Researcher: The target is a pyridoxamine 5'-phosphate oxidase family protein from Actinomycetes.

Target sequence: MTPRDDLAEMARHVMDSHRYLTLGTTEPDGRPRVSPVYFTHADYRDIYWVSSPTAHHSANIAERPAVALVIFDSTAPVGQGRAVYIDARASVVDDAELPRRCAEAFGRADGKGATAFEPHELRGDADLRLYHARATSHEVHIPGRDPVHGTGVDTRRPVTL

Starting minibinder: GHEALIEEALGKANALPDDPIVQKAKAALLRAKKNPRSKKAIKELHKMSQVFLDLSDDNPDYFVFWQILEALLDALDAQIAASGGKVDDD

Structure prediction before any mutation:
Amino acid sequence: MTPRDDLAEMARHVMDSHRYLTLGTTEPDGRPRVSPVYFTHADYRDIYWVSSPTAHHSANIAERPAVALVIFDSTAPVGQGRAVYIDARASVVDDAELPRRCAEAFGRADGKGATAFEPHELRGDADLRLYHARATSHEVHIPGRDPVHGTGVDTRRPVTL
Amino acid sequence: GHEALIEEALGKANALPDDPIVQKAKAALLRAKKNPRSKKAIKELHKMSQVFLDLSDDNPDYFVFWQILEALLDALDAQIAASGGKVDDD
């Protein structure tokens, strides 16, 4: 495994081993809002969650689709924390795309506790919608004391997933 | 355990506004009370957890309810794991 492959694997592990991400959206007045969402993904670039279309973060996305995402393990021992930072554009999934997007969002056999939703549960009178974020960049956080990649100071490295 | 968390969740739901989403949550809780291995109840409770997480963003009265739902889901998952991972199709 090359050094670049190793960093990408670090990022993949973080994304595969957590149930929630923190979603950053922008309020009408430009103030930031952060919201935890229960997420899944397809190939680390298509990120999915299920939310009410009337939630603050959903309303923000409808008007201002640029979002920032972070997955961070706050329970790791000091000096061993990992994180993935993602820039993305987010939107509600259109009804016509729901069959394909639901298969991507819920088709993985995983132990994350996520419940598969059917397309009819995410449109029309349903309380919830499927949201999709297309990642435009990924960065992985490397603790300064990481035994393989540490340099003595915390760093953040771009990766291609 | 999960029995106590179901009763606590029902009690909190009775204190929330009586609207259709709270009634859906009560129905899922009652199904889980009848059968804590119900695949249908567990699926609905996962959906309700996300709904009430979103609602807590606007109204802190829903925050405690969401916390109880998350604790209940963890307790239900633990009891299922302890019994070999089987859920009941209903």
């Amino acid at each position: 495994m090359t050094p670049r492959d190793d960093l990408a694997e670090m990022a993949r592990h973080v994304m595969d081993s957590h149930r929630y991400l923190t979603l950053g959206t922008t309020e009408p007045d430009g103030r930031p809002r952060v919201s935890p969402v229960y997420f899944t993904h397809a190939d680390y670039r298509d990120i999915y969650w299920v939310s009410s279309p009337t939630a603050h973060h959903s309303a923000n996305i409808a008007e201002r689709p640029a979002v920032a995402l972070v997955i961070f393990d706050s329970t790791a021992p000091v000096g061993q924390g990992r994180a993935v930072y993602i820039d993305a554009r987010a939107s509600v999934v259109d009804d016509a795309e729901l069959p394909r997007r639901c298969a991507e969002a819920f088709g993985r056999a995983d132990g994350k506790g996520a419940t598969a939703f059917e397309p009819h549960e995410l449109r029309g009178d349903a309380d919830l919608r499927l949201y999709h974020a297309r990642a435009t960049s990924h960065e992985v956080h490397i603790p300064g004391r990481d035994p393989v990649h540490g340099t003595g100071v915390d760093t953040r490295r771009p990766v291609t997933l | 355990g999960h029995e106590a968390l179901i009763e606590e969740a029902l009690g909190k739901a009775n204190a929330l506004p009586d609207d259709p989403i709270v009634q859906k949550a009560k129905a899922a809780l009652l199904r889980a009370k009848k059968n804590p291995r119900s695949k249908k109840a567990i699926k609905e409770l996962h959906k309700m957890s996300q709904v009430f997480l979103d609602l807590s963003d606007d109204n802190p009265d829903y925050f405690v309810f969401w916390q109880i739902l998350e604790a209940l889901l963890d307790a239900l998952d633990a009891q299922i794991a302890a019994s070999g991972g089987k859920v009941d199709d209903d």

Modeller: All structures and outcomes here are computed, not measured, and may not reflect real binding.

Researcher: The first trial is D54K. Binder Asp54 hydrogen-bonds to target Ser51 and the Ser52 backbone, and touches Ala55. Is the variant a better binder?

Modeller: No, it is predicted to be poorer, so the starting design remains the template, our best so far. No reliable pose emerges; lysine's length or positive charge may fit badly.

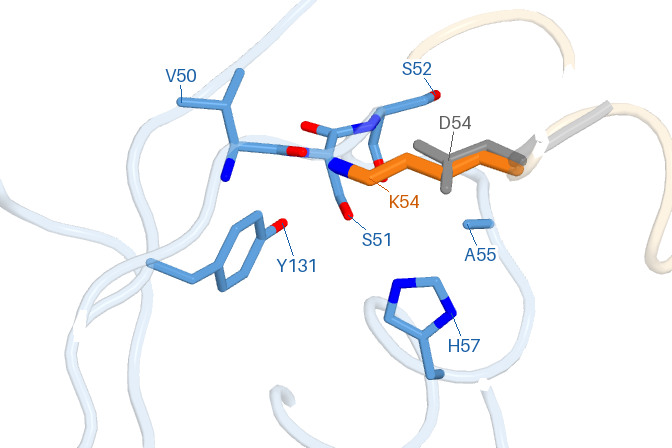
D54K overlaid on the earlier pose, with the old side chain gray, the new orange, and target residues including Ser51, Ser52 and Ala55 blue. Each close-up shows one of several predicted models, with close polar atoms joined by dashes; some don't hold up in repeat predictions, and the text doesn't count them.

Researcher: Binder Val51 rests against target Leu128. Does V51S enhance affinity?

Modeller: Yes, predicted affinity rises, and this becomes the template. Serine only grazes Leu128, but binder Leu53, Asp57 and Asp58 gain contacts with target Val37, Ser35 and Arg33, respectively. A smaller side chain may let their helix settle better.

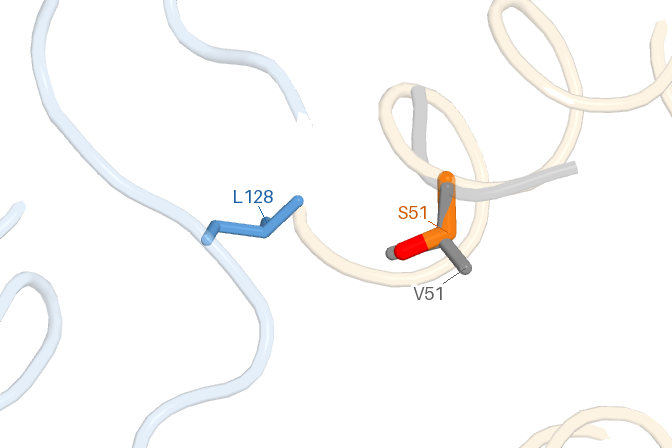
V51S beside target Leu128.

Researcher: D54N replaces the binder aspartate that bonds to target Ser51 and Ser52. Is it favourable or unfavourable?

Modeller: Favourable in the model, and it is kept. The pose shifts, with asparagine touching target Val37 and hydrogen-bonding to the Tyr38 and Val50 backbones. Unlike aspartate, its amide both donates and accepts hydrogen bonds, which probably suits these strands.

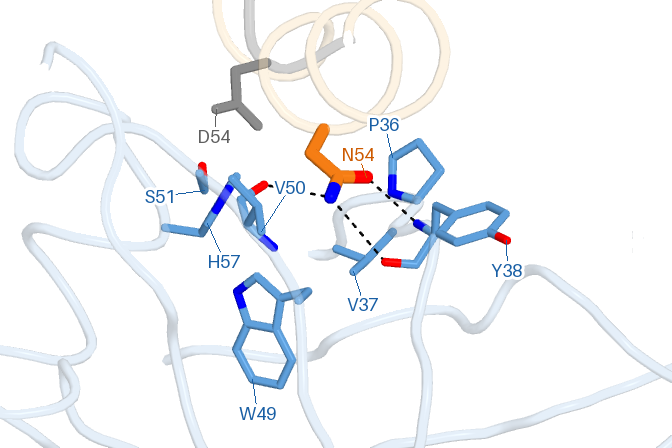
D54N with target Val37, Tyr38 and Val50.

Researcher: Binder Gln50 touches target Tyr38, Leu55 touches target Ser51 and Ser52, and Trp66 touches target Tyr20. Does Q50R+L55D+W66F bind more tightly or more loosely?

Modeller: Far more loosely, by prediction, so the template stays. Arginine hydrogen-bonds to target Tyr38 and the Thr115 backbone, aspartate bonds to the Ser52 backbone, and phenylalanine still meets Tyr20. Lost packing may outweigh the new bonds, but this trial isolates no substitution.

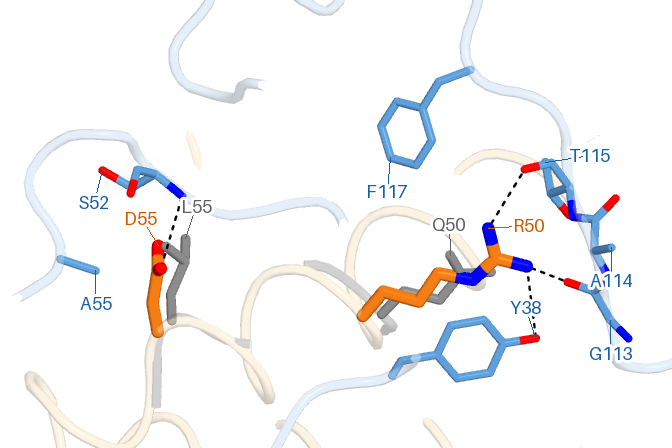
Q50R and L55D with target Tyr38, Ser52 and Thr115.

Researcher: Binder Pro20 lies against target Asp127. Is P20I a poorer binder?

Modeller: No, it is modelled as equivalent, and is not adopted. Isoleucine hardly reaches Asp127. Binder Lys24 and Asp58 gain salt bridges to target Asp127 and Arg33, without evident net benefit.

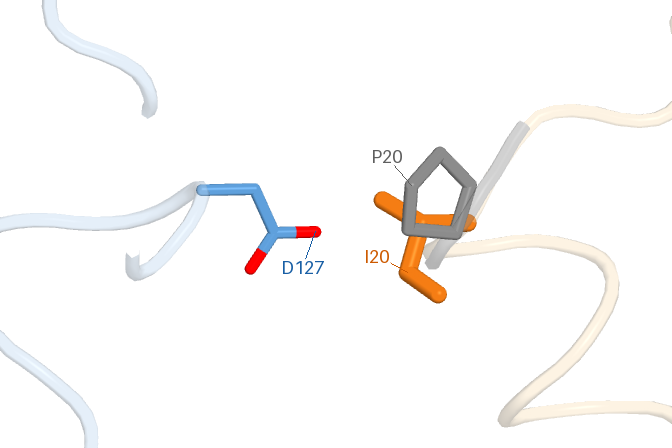
P20I beside target Asp127.

Researcher: What does L55D alone, replacing the binder leucine against target Ser51 and Ser52, do to the strength of the complex?

Modeller: It weakens the predicted complex and is dropped. Aspartate hydrogen-bonds to the Ser52 backbone, which probably cannot repay the lost packing and the cost of partly burying a charge. Binder Asp57 also loses a backbone hydrogen bond with target Arg33.

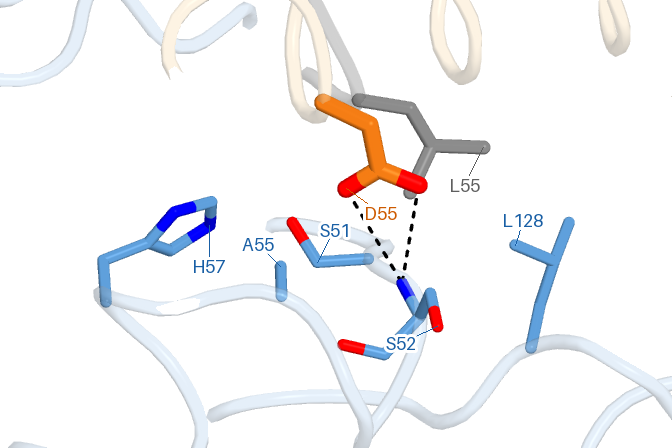
L55D with target Ser51 and Ser52.

Researcher: Binder Lys43 just brushes target Thr115. Is K43R better than the template?

Modeller: No, they are predicted to be on par, so lysine stays. Arginine lies more fully against Thr115, but that loop contact apparently adds little.

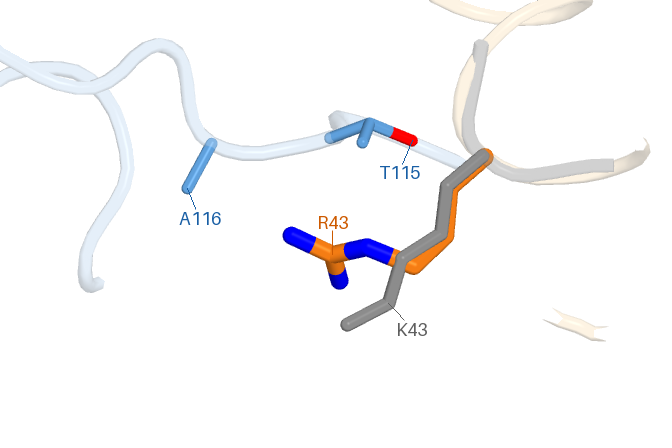
K43R with target Thr115 and Ala116.

Researcher: Binder Pro20 touches target Asp127, Gln50 touches target Tyr38, and Phe65 has no consistent partner. Does P20M+Q50R+F65I enhance affinity?

Modeller: Yes, computed affinity is enhanced, and all three enter the template. Methionine meets Asp127, isoleucine remains unpartnered, and arginine hydrogen-bonds to target Tyr38 and the Lys112 backbone. Binder Lys24 gains a salt bridge to target Asp127, and binder Trp66 a hydrogen bond to target Tyr20. Arginine's reach may help, but the credit cannot be divided.

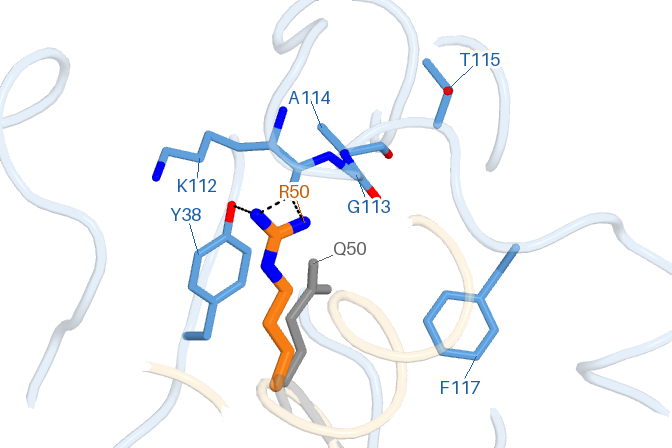
Q50R with target Tyr38 and Lys112.

Researcher: R50D replaces that binder arginine bonded to target Tyr38 and Lys112. Favourable or unfavourable?

Modeller: Unfavourable in the prediction, so arginine stays. Aspartate touches Tyr38 but makes neither bond, and binder Asp57 and Trp66 each lose a hydrogen bond. A short acid probably cannot replace a long donor here.

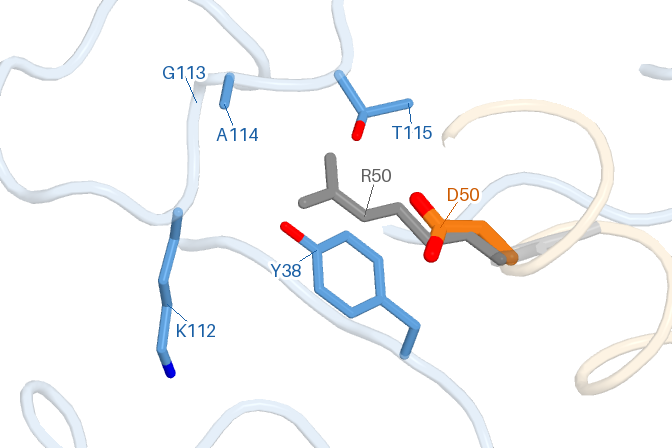
R50D with target Tyr38 and Lys112.

Researcher: Binder Ser56 scarcely contacts target Pro36. Does S56F bind more tightly or more loosely?

Modeller: More loosely, the model suggests, so it is discarded. The ring packs against Pro36, but hydrogen bonds from binder Asp57 to target His57 and binder Trp66 to target Tyr20 disappear. Added bulk may disturb the surrounding fit.

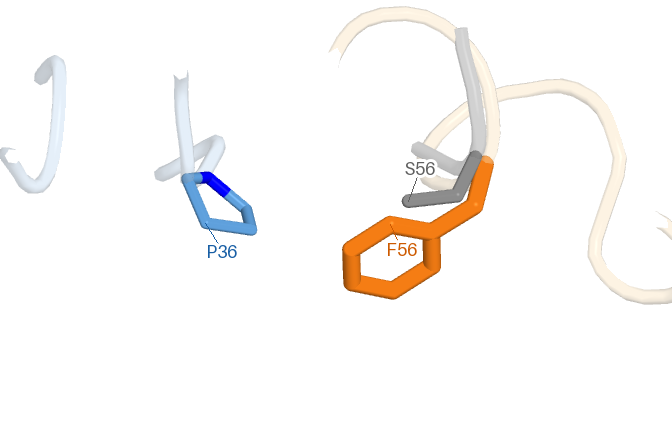
S56F beside target Pro36.

Researcher: Binder Ser51 grazes target Phe117 and Leu128, Asp58 touches target Ala55 and hydrogen-bonds to His56, and binder Glu70 forms a salt bridge with target Arg19. Is S51T+D58L+E70V a poorer binder?

Modeller: Yes, far poorer by prediction, and the template stands. Threonine meets target Leu128, leucine lies against Thr54, Ala55 and His56, and valine brushes Tyr20. Losing the hydrogen bonds and salt bridge probably hurts, though the substitutions' shares are unresolved.

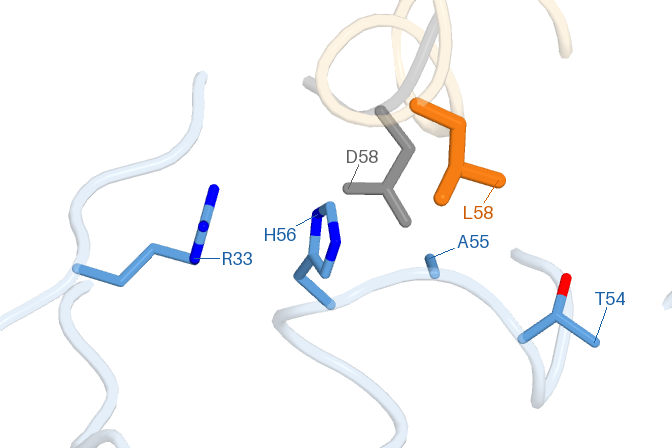
D58L with target Thr54, Ala55 and His56.

Researcher: E70L changes only the binder glutamate paired with target Arg19. What does it do to the complex?

Modeller: It greatly weakens predicted binding, so glutamate stays. Leucine only skims target Arg19 and Tyr20, and binder Asn54 loses its contact with target Val37 and its bond to Tyr38. The charge pair may help anchor the whole pose.

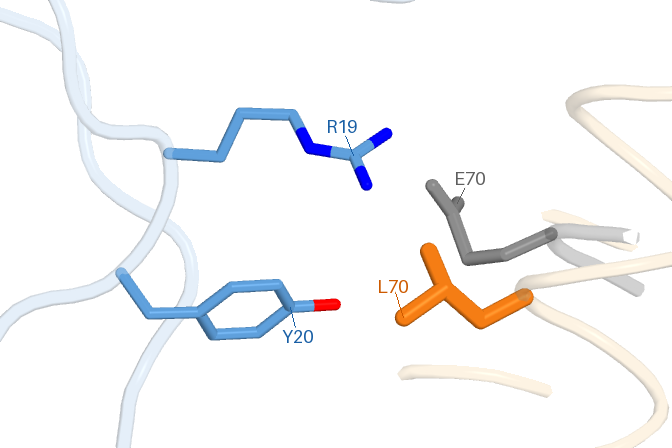
E70L with target Arg19 and Tyr20.

Researcher: Binder Lys24 and Glu70 pair with target Asp127 and Arg19, while binder Asn54 bonds to the target's Tyr38 and Val50 backbones. Is K24N+N54V+E70D a better binder?

Modeller: No, it is predicted to be much poorer and is rejected. Without a dependable pose, contacts cannot explain why. Valine's side chain cannot hydrogen-bond and both salt bridges could suffer, so any of the three may contribute.

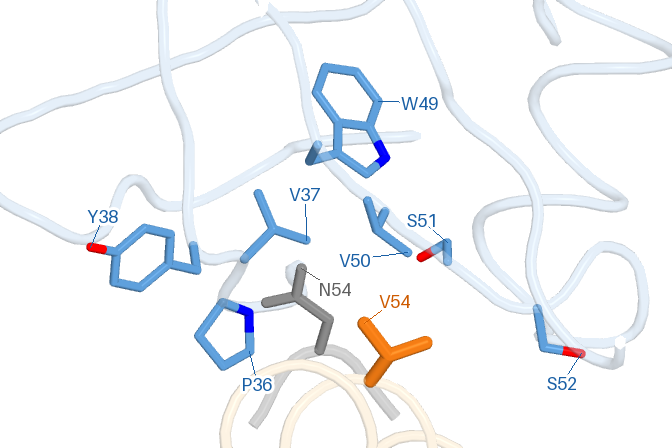
N54V with target Val37, Tyr38 and Val50.

Researcher: N54Q lengthens the binder amide that bonds to those same backbones. Does it enhance affinity?

Modeller: No, expected affinity is sharply diminished, so asparagine stays. The pose is uncertain, but an extra methylene may carry the amide past its partners.

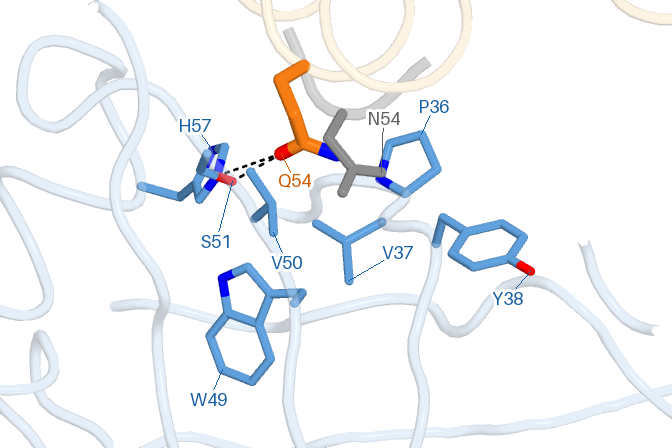
N54Q with target Val37, Tyr38 and Val50.

Researcher: Binder His46 touches target Gly113, Leu55 touches target Ser51 and Ser52, and binder Ser56 grazes target Pro36. Is H46Q+L55Q+S56W favourable?

Modeller: It is modelled as unfavourable and set aside. Binder Gln46 hydrogen-bonds to target Thr115, Gln55 bonds to the target's Ser52 backbone, and tryptophan packs against Pro36. As with S56F, binder Trp66 loses its bond to target Tyr20, so bulk at 56 is a suspect, though not isolated here.

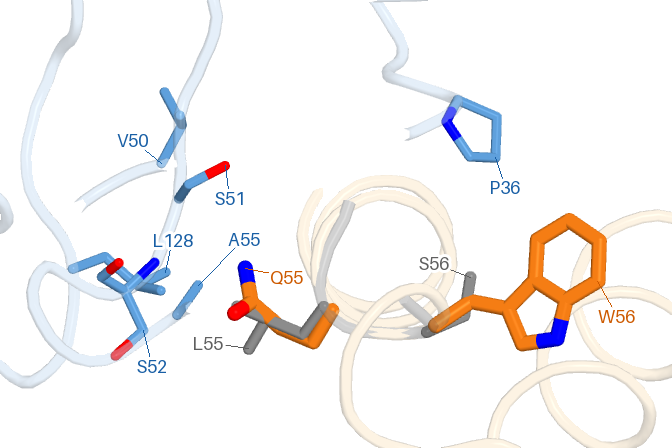
L55Q and S56W with target Pro36, Ser51 and Ser52.

Researcher: Binder Lys47 bonds to the target's Ala116 backbone, rests against Phe117 and forms a salt bridge with Glu121. Is K47R a poorer binder?

Modeller: Yes, much poorer in the prediction, so lysine stays. No trustworthy pose results. Since the charge is preserved, arginine's broader tip may be what fits badly.

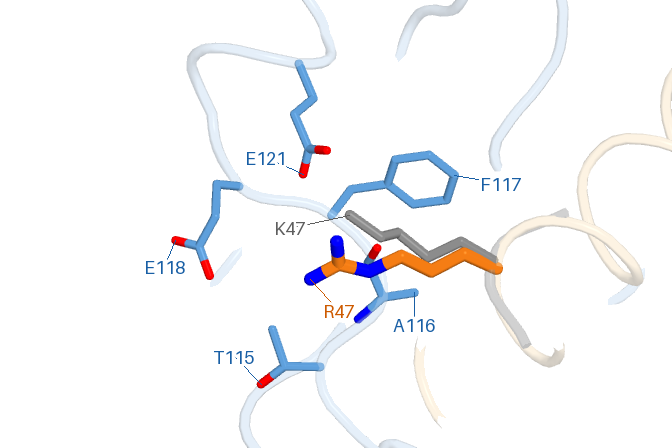
K47R with target Ala116, Phe117 and Glu121.

Researcher: Which design is best overall?

Modeller: The template carrying P20M+Q50R+V51S+D54N+F65I. It is predicted to bind far better than the start, with a confidently modelled interface.

Final sequence: GHEALIEEALGKANALPDDMIVQKAKAALLRAKKNPRSKKAIKELHKMSRSFLNLSDDNPDYFVIWQILEALLDALDAQIAASGGKVDDD

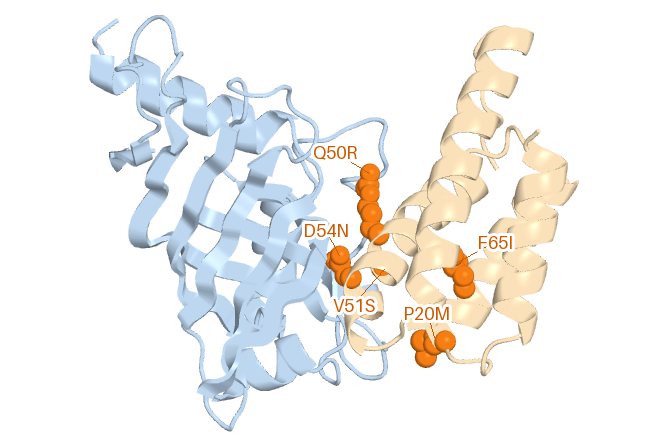
The final complex, with the target pale blue, the binder pale orange and the substituted side chains as orange spheres.

Researcher: What does this target want from a binder?

Modeller: The predictions favour precisely sized polar side chains, mostly on the binder's third helix: Asn54 for the target's Tyr38 and Val50 backbones, Lys47 for target Ala116 and Glu121, and Arg50 for target Tyr38 and Lys112. On the fourth helix, they favour acidic Glu70 opposite target Arg19.

They also prefer small serines at binder positions 51 and 56, and leucine packing at 55. Binder Leu53, Asp57, Asp58 and Trp66 add contacts around target Tyr20, Arg33, Pro36 and His56, though none is tested alone.

They argue against aspartate at binder positions 50 or 55, large rings at 56 and hydrophobic replacements at 70. Even the conservative N54Q and K47R carry large predicted costs.